The target is a peptidase M1 membrane alanine aminopeptidase domain-containing protein from Eubacteriales.

Target sequence: MAGGGYAGDGASLLDEADFTAHNLGDADKGGGAAEVMIHELVHQWWGLGNMFDTADPWSAEGLTCYTTYRIAKELYGEDYAREHYVNQWRAEVEDYYLNFYVRRPEYLEALPEAERLAISNSLSGMRRYSEMPLKILKAEELVGGEAAMDELLHGLFNRELDPMYPYLTYQEFLDACGLTEEDLTLD

Starting minibinder: DIYDFILKVLEFLAERYKSPKLEVIYPEFKKAVKEVEKFAKKHGLKNPKEIFEIILERLRKIKEKYR

Predicted starting complex, target first:
Amino acid sequence: MAGGGYAGDGASLLDEADFTAHNLGDADKGGGAAEVMIHELVHQWWGLGNMFDTADPWSAEGLTCYTTYRIAKELYGEDYAREHYVNQWRAEVEDYYLNFYVRRPEYLEALPEAERLAISNSLSGMRRYSEMPLKILKAEELVGGEAAMDELLHGLFNRELDPMYPYLTYQEFLDACGLTEEDLTLD
Amino acid sequence: DIYDFILKVLEFLAERYKSPKLEVIYPEFKKAVKEVEKFAKKHGLKNPKEIFEIILERLRKIKEKYR
């Protein structure tokens, strides 16, 4: 249970105030409720509809966040999607790399186990939910744009599964794009 | 309206990620959303969080049929 941020439990994060018709139709106010609803619906495809291996920071959340951004862009426009997803992802990635325990992991290792695991999980979340979707967005640019990325993702979703390991891996994503991890290093 | 919003999102996904399995599942997803809308309007259910939770549970049950 408890695992998955938005993946299996998004409904528990919903706030009734966010679900007014005004909020869902208004780009200035659609963020919270729209984001949660889109995210959980996307998981019907990524995560619940196509299983991912657990190779942190790679998980279903990266493609789910990216796809959520794409849907928000279509519904509310490019400026909205940049401000509410891309800029937020960039800010969180900056916070991650400035984090004391990321820069000095020996102090994290010295904490009592419960505190260490809580901090590690929080830091891992910043990578899963912000760094990975930024890398996927960079991959989109490198492969030639939204239509090219949509075709690659469609192929990945429908790929012939390896019966010995029927999970979508980060390496499969990279191979489909014709990219390496170095290509996706963020500036 | 919340139902039109949900149907738009599902349409985006189905258009981009078609598959033989989803050709069967996607119509059932749409039907479930419309059935919840009809039920909610008939019985005065207006809490959108509760409506979305019901929809998600219906989608989960549909996917279970196709495991």
């Amino acid at each position: 249970m408890a695992g998955g941020g938005y993946a299996g439990d998004g409904a528990s994060l919903l706030d009734e105030a966010d679900f007014t018709a005004h909020n869902l139709g208004d780009a200035d106010k659609g963020g919270g409720a729209a984001e949660v609803m889109i995210h959980e619906l996307v998981h019907q495809w990524w995560g619940l509809g196509n299983m991912f291996d657990t190779a942190d920071p790679w998980s279903a959340e990266g493609l789910t966040c990216y796809t959520t951004y794409r849907i928000a862009k279509e519904l509310y426009g490019e400026d909205y999607a940049r401000e509410h997803y891309v800029n937020q992802w960039r800010a969180e990635v900056e916070d991650y790399y400035l984090n004391f325990y990321v820069r000095r992991p020996e102090y994290l290792e010295a904490l009592p186990e419960a505190e260490r695991l809580a901090i590690s999980n929080s830091l891992s979340g910043m990578r899963r939910y912000s760094e990975m979707p930024l890398k996927i967005l960079k991959a989109e640019e490198l492969v030639g744009g939204e239509a090219a990325m949509d075709e690659l993702l469609h192929g990945l979703f429908n790929r012939e599964l390896d019966p010995m390991y029927p999970y979508l891996t980060y390496q499969e994503f990279l191979d489909a794009c014709g990219l390496t991890e170095e290509d996706l290093t963020l500036d | 309206d919340i139902y039109d919003f949900i149907l738009k999102v599902l349409e985006f996904l189905a258009e981009r990620y078609k598959s033989p399995k989803l050709e069967v599942i996607y119509p059932e997803f749409k039907k479930a959303v419309k059935e919840v809308e009809k039920f909610a309007k008939k019985h005065g259910l207006k809490n959108p969080k509760e409506i979305f939770e019901i929809i998600l549970e219906r989608l989960r049950k549909i996917k279970e049929k196709y495991r």

All structures and binding effects described here are computed, not measured.

## Round 1

Carrying Leu13Met + Arg16Leu + Lys49Asp + Glu53Lys, the binder is predicted to attach less firmly. Met13 keeps its hydrophobic neighbours, but Leu16 cannot form arginine's salt bridges to target Glu74 and Asp150. Asp49 leaves target Leu14, Glu16 and Phe19, perhaps repelled by the glutamate. No single substitution can be blamed. The parent sequence, meaning the best design so far, remains the starting one.

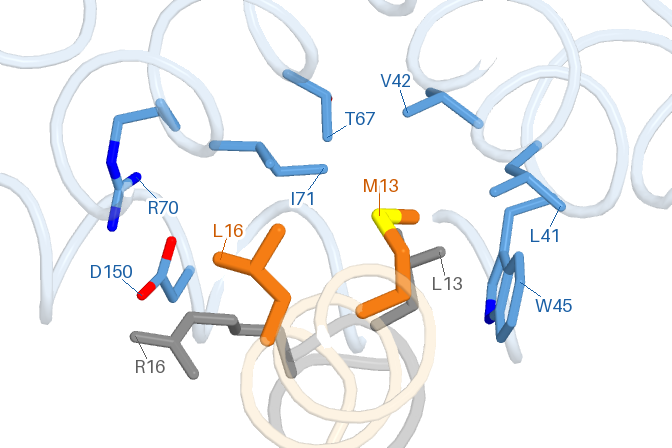
Leu13Met and Arg16Leu (old side chains gray, new orange) near target Trp45, Ile71 and Asp150 (blue). Throughout, dashed lines are the polar contacts of just the one model drawn; the description keeps to bonds found in a majority of the models.

## Round 2

If Leu10Pro + Tyr17Trp + Leu22Asp + Pro48Phe goes ahead, the parent sequence is expected to remain by far the better binder. Trp17 loses tyrosine's contacts with target Trp45, His154 and Phe157. Asp22 trades hydrophobic contact with target Trp45 and Phe157 for a hydrogen bond to that tryptophan, and Pro10 may distort the binder's first helix.

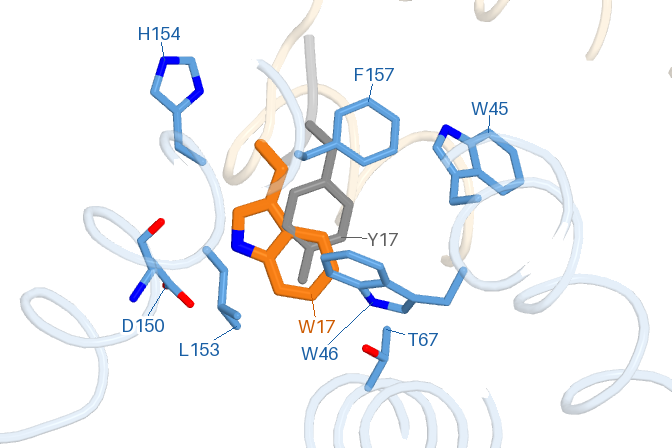
Tyr17Trp among target Trp45, Trp46, Leu153 and Phe157.

## Round 3

Tyr17Lys greatly weakens predicted binding and is dropped. In this binder loop, lysine still reaches target Trp45, Trp46 and Phe157, but not Leu153 or His154. A flexible, charged chain probably fills this largely aromatic pocket less well than tyrosine's ring.

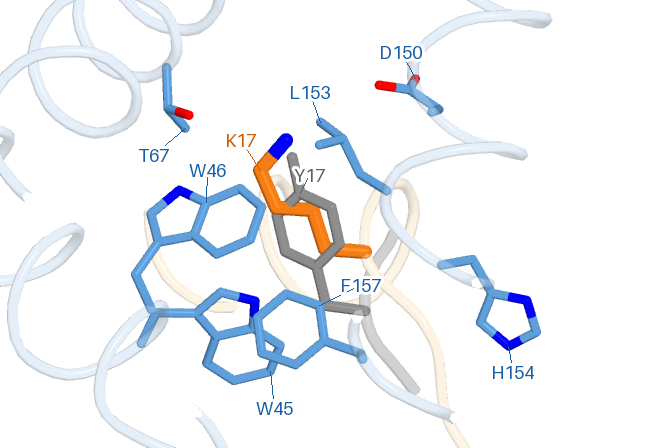
Tyr17Lys with target Trp45, Trp46, Leu153, His154 and Phe157.

## Round 4

For Val9Ala + Glu53Ile, modelled binding is about steady, and the parent sequence stays. Alanine only grazes target Leu41 and Ile71, against which valine rests, while binder position 53 hardly engages the target either way. Valine's contacts therefore seem dispensable.

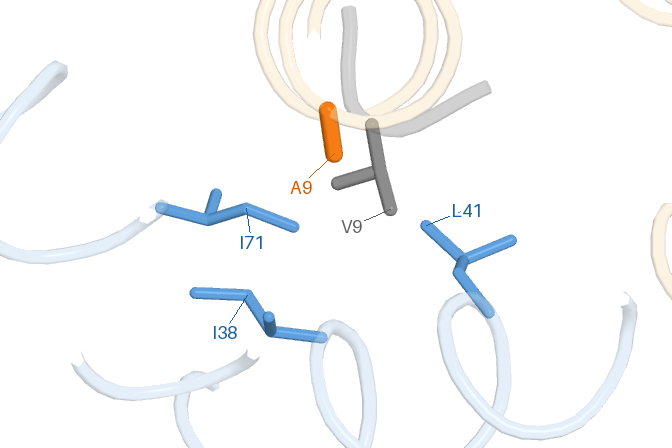
Val9Ala facing target Ile38, Leu41 and Ile71.

## Round 5

With Leu10Pro + Phe12Leu + Tyr17Gln + Ser19Leu, the binder is predicted to hold far less firmly. Gln17 gives up target Trp45, Trp46 and Phe157, and Leu12 exchanges target Arg70 for Leu75. Leu19 gains contact with target Trp45 and Phe157, but the lost rings and a proline within a helix plausibly outweigh that. None is kept.

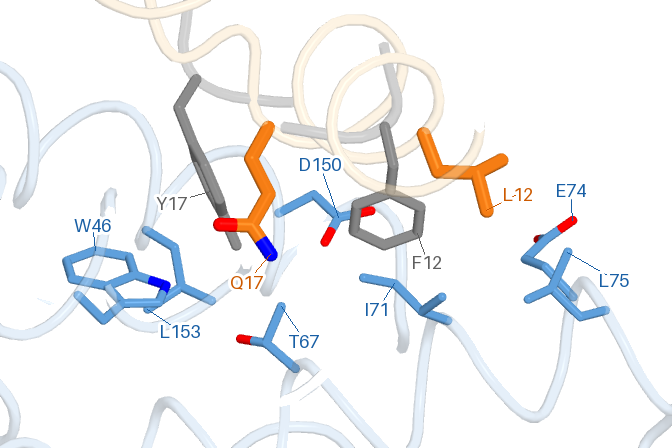
Tyr17Gln and Phe12Leu near target Trp46, Ile71, Glu74 and Leu153.

## Round 6

If Val9Ile + Arg16His + Asn47Phe + Lys49Ser is made, the parent sequence remains the better predicted binder. Ile9 adds contact with target Ile38, and Ser49 hydrogen-bonds to target Glu16 as binder position 47 ceases to. His16, however, loses the salt bridges to target Glu74 and Asp150, one possible cause of the decline.

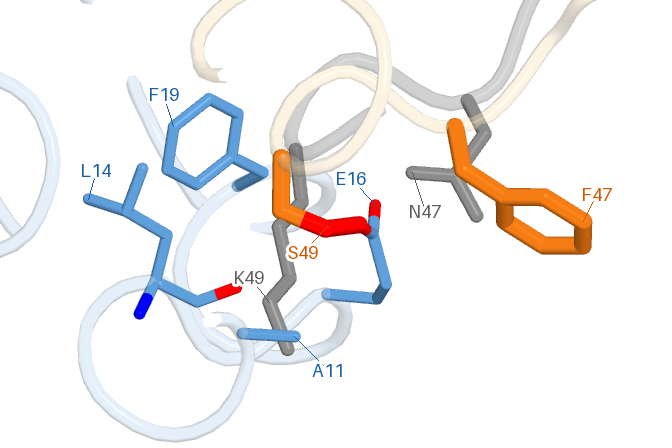
Lys49Ser and Asn47Phe beside target Leu14, Glu16 and Phe19.

## Round 7

Arg16Met weakens computed binding and is set aside. Methionine lies against target Arg70 without arginine's like-charge repulsion, but cannot pair with target Glu74 or Asp150. This isolated substitution suggests that a positive charge here gains more from the acids than it loses to repulsion.

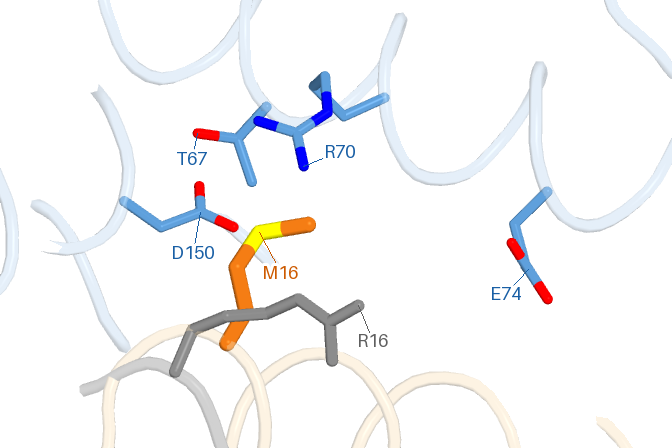
Arg16Met near target Arg70, Glu74 and Asp150.

## Round 8

For Phe52Trp, predicted binding is higher, and the substitution enters the parent sequence. From the third helix, tryptophan retains target Met37, Glu40 and Leu41 and reaches Phe19 in place of Leu14. Its broader ring may cover this mostly hydrophobic patch better. The gain comes despite binder Arg16 losing its salt bridge to target Glu74.

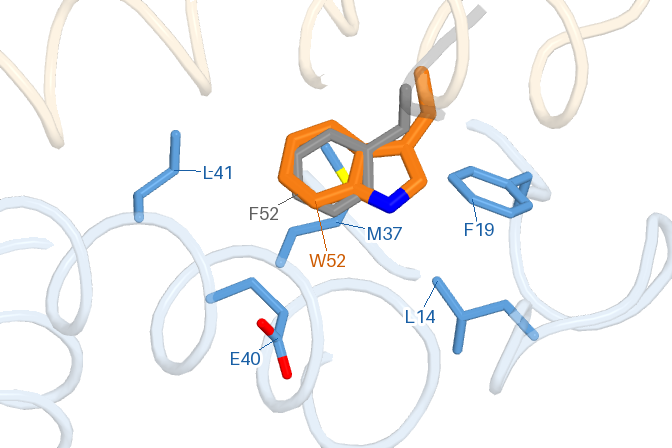
Phe52Trp with target Leu14, Phe19, Met37, Glu40 and Leu41.

## Round 9

Carrying Leu10Asp, the binder is expected to attach far less firmly, so leucine stays. That leucine leans on target Trp45 from the first helix. The variant cannot be placed reliably on the target, so its contacts are unknown, but burying a charge beside tryptophan is likely to be costly.

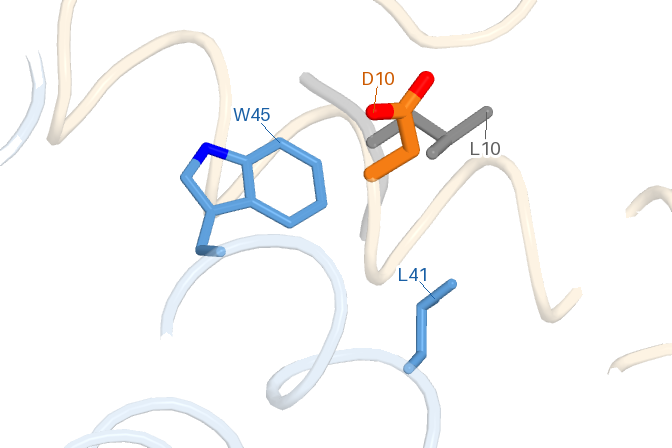
Leu10Asp with target Leu41 and Trp45.

## Round 10

If Pro48Ile + Trp52Asn goes ahead, the parent sequence is predicted to keep its lead. Asn52 touches target Met37 but loses Phe19, Glu40 and Leu41, and Ile48 merely brushes the target Phe19 on which proline sits. Small, polar asparagine probably leaves the patch poorly covered, though either substitution may contribute.

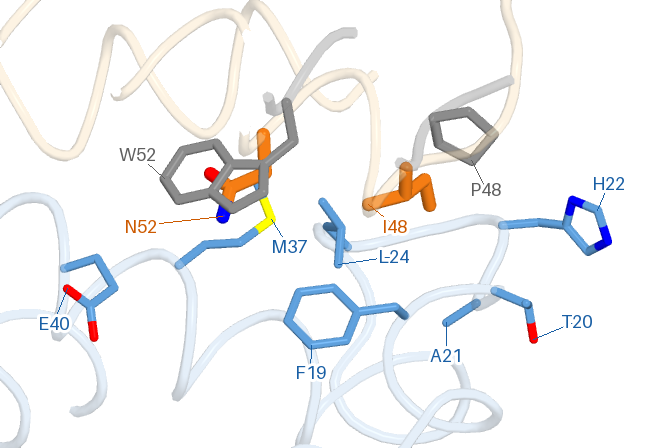
Trp52Asn and Pro48Ile near target Phe19, Met37 and Glu40.

## Round 11

Trp52Arg sharply weakens modelled binding and is discarded. Arginine reaches target Phe19 and Met37 but loses Glu40 and Leu41, forming no salt bridge with the glutamate. Length alone apparently cannot replace an aromatic face.

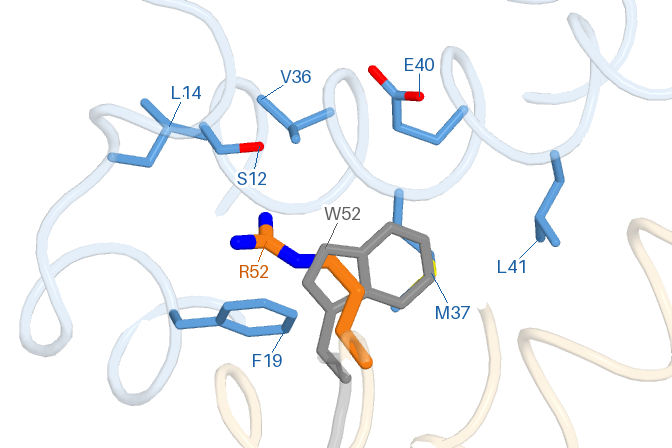
Trp52Arg among target Phe19, Met37, Glu40 and Leu41.

## Round 12

For Arg16Ala + Phe29Met + Lys49Arg + Arg60Gln, computed binding is much lower, leaving the parent sequence unchanged. Ala16 forfeits the salt bridge to target Asp150. Met29 still meets target Trp45, Arg49 adds a hydrogen bond to the backbone of target Leu14, and binder position 60 stays peripheral. Losing Arg16 probably matters, but the contacts do not fully explain so large a drop.

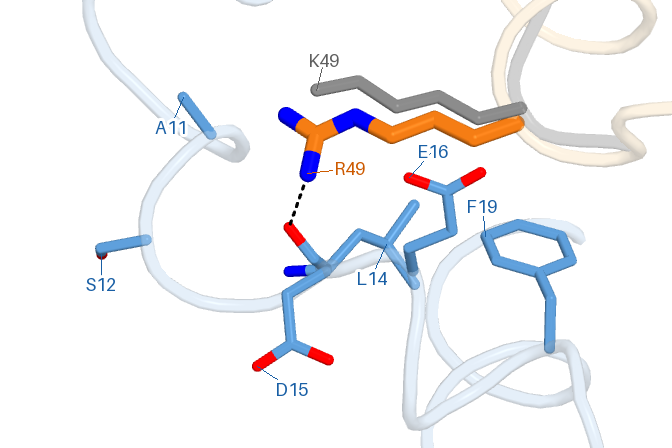
Lys49Arg beside target Leu14, Glu16 and Phe19.

## Round 13

Carrying Phe12Trp + Lys63Arg, the binder is predicted to attach more firmly. Trp12 keeps target Arg70 and Ile71, adds Thr67 and hydrogen-bonds to Glu74, which phenylalanine's ring cannot do. Arg63 preserves lysine's hydrogen bond to the backbone of target Gln44 and adds contact with Leu48. Either could supply the gain, and both join the parent sequence.

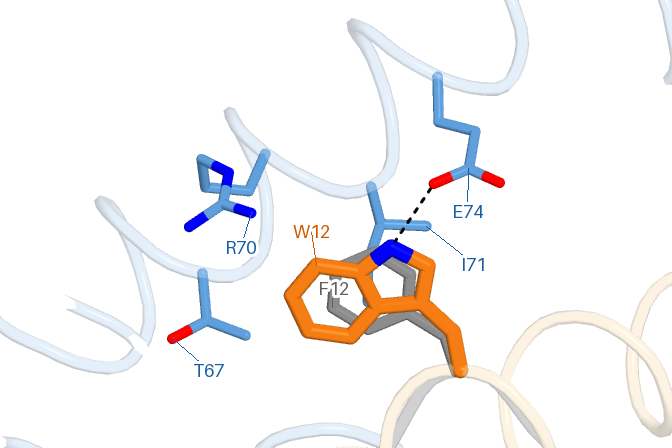
Phe12Trp with target Thr67, Arg70, Ile71 and Glu74.

## Round 14

If Lys18Ser + Leu22Met + Lys31Glu + Trp52Phe goes ahead, the parent sequence is expected to be outperformed. Ser18 keeps the loop's backbone hydrogen bonds to target His154 and Asn158 and adds another to His154. Met22, like leucine, meets target Trp45 and Phe157, while Glu31 makes no lasting contact. Phe52 regains target Leu14 without giving up Phe19. All four are carried forward, but the joint result does not show that phenylalanine beats tryptophan.

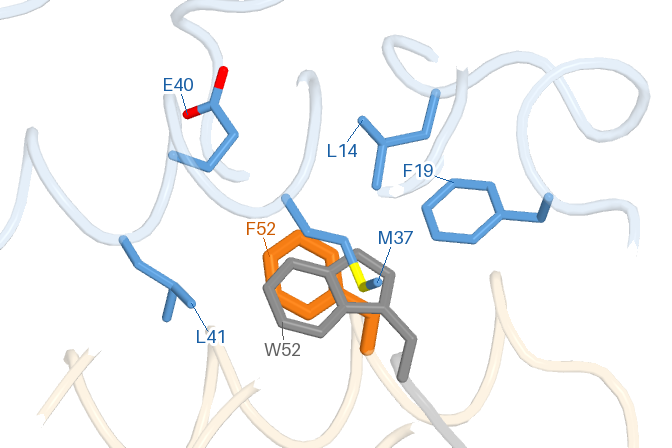
Trp52Phe among target Leu14, Phe19, Met37, Glu40 and Leu41.

## Round 15

Pro48Asn + Glu53Leu has essentially no effect on predicted binding and is not adopted. Asn48 loosens proline's contact with target Phe19, and Leu53 loses a glancing contact with target Leu14. Both third-helix positions appear to contribute little.

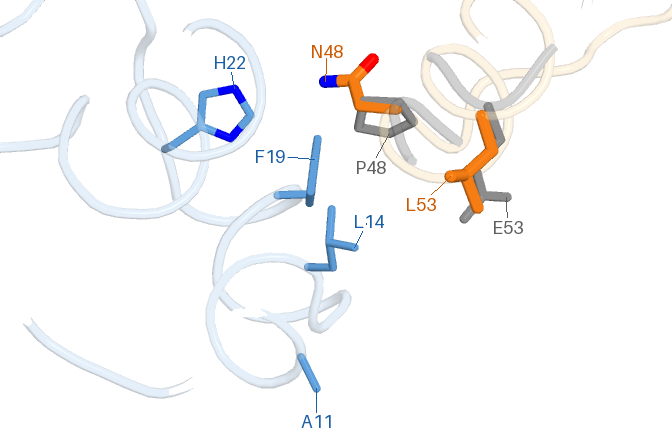
Pro48Asn and Glu53Leu near target Leu14 and Phe19.

## The final design

The best design comes from round 14 and is predicted to bind far better than the start, with a confidently modelled interface. It carries Phe12Trp + Lys18Ser + Leu22Met + Lys31Glu + Lys63Arg, with position 52 back to phenylalanine.

Final sequence: DIYDFILKVLEWLAERYSSPKMEVIYPEFKEAVKEVEKFAKKHGLKNPKEIFEIILERLRKIREKYR

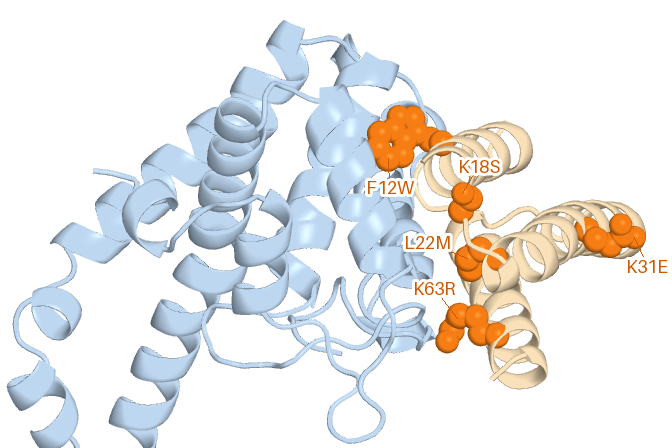
The final complex, with the target pale blue, the binder pale orange and side chains that differ from the start as orange spheres.

## What the target favors

The predictions favor a hydrophobic binder face with aromatic anchors: tyrosine at 17, against target Trp45, Trp46, Leu153 and Phe157, and phenylalanine or tryptophan at 52, over target Phe19, Met37 and Leu41. They also favor leucine at 10 beside target Trp45, and arginine at 16 near target Glu74 and Asp150. Binder Trp12, Ser18, Met22 and Arg63 supply hydrogen bonds or packing, but are supported only in combinations.

Binder positions 9, 48 and 53 seem more tolerant. The predictions argue against charged replacements at 10, 17 or 52, against removing the charge at 16 and, less directly, against proline in the first helix.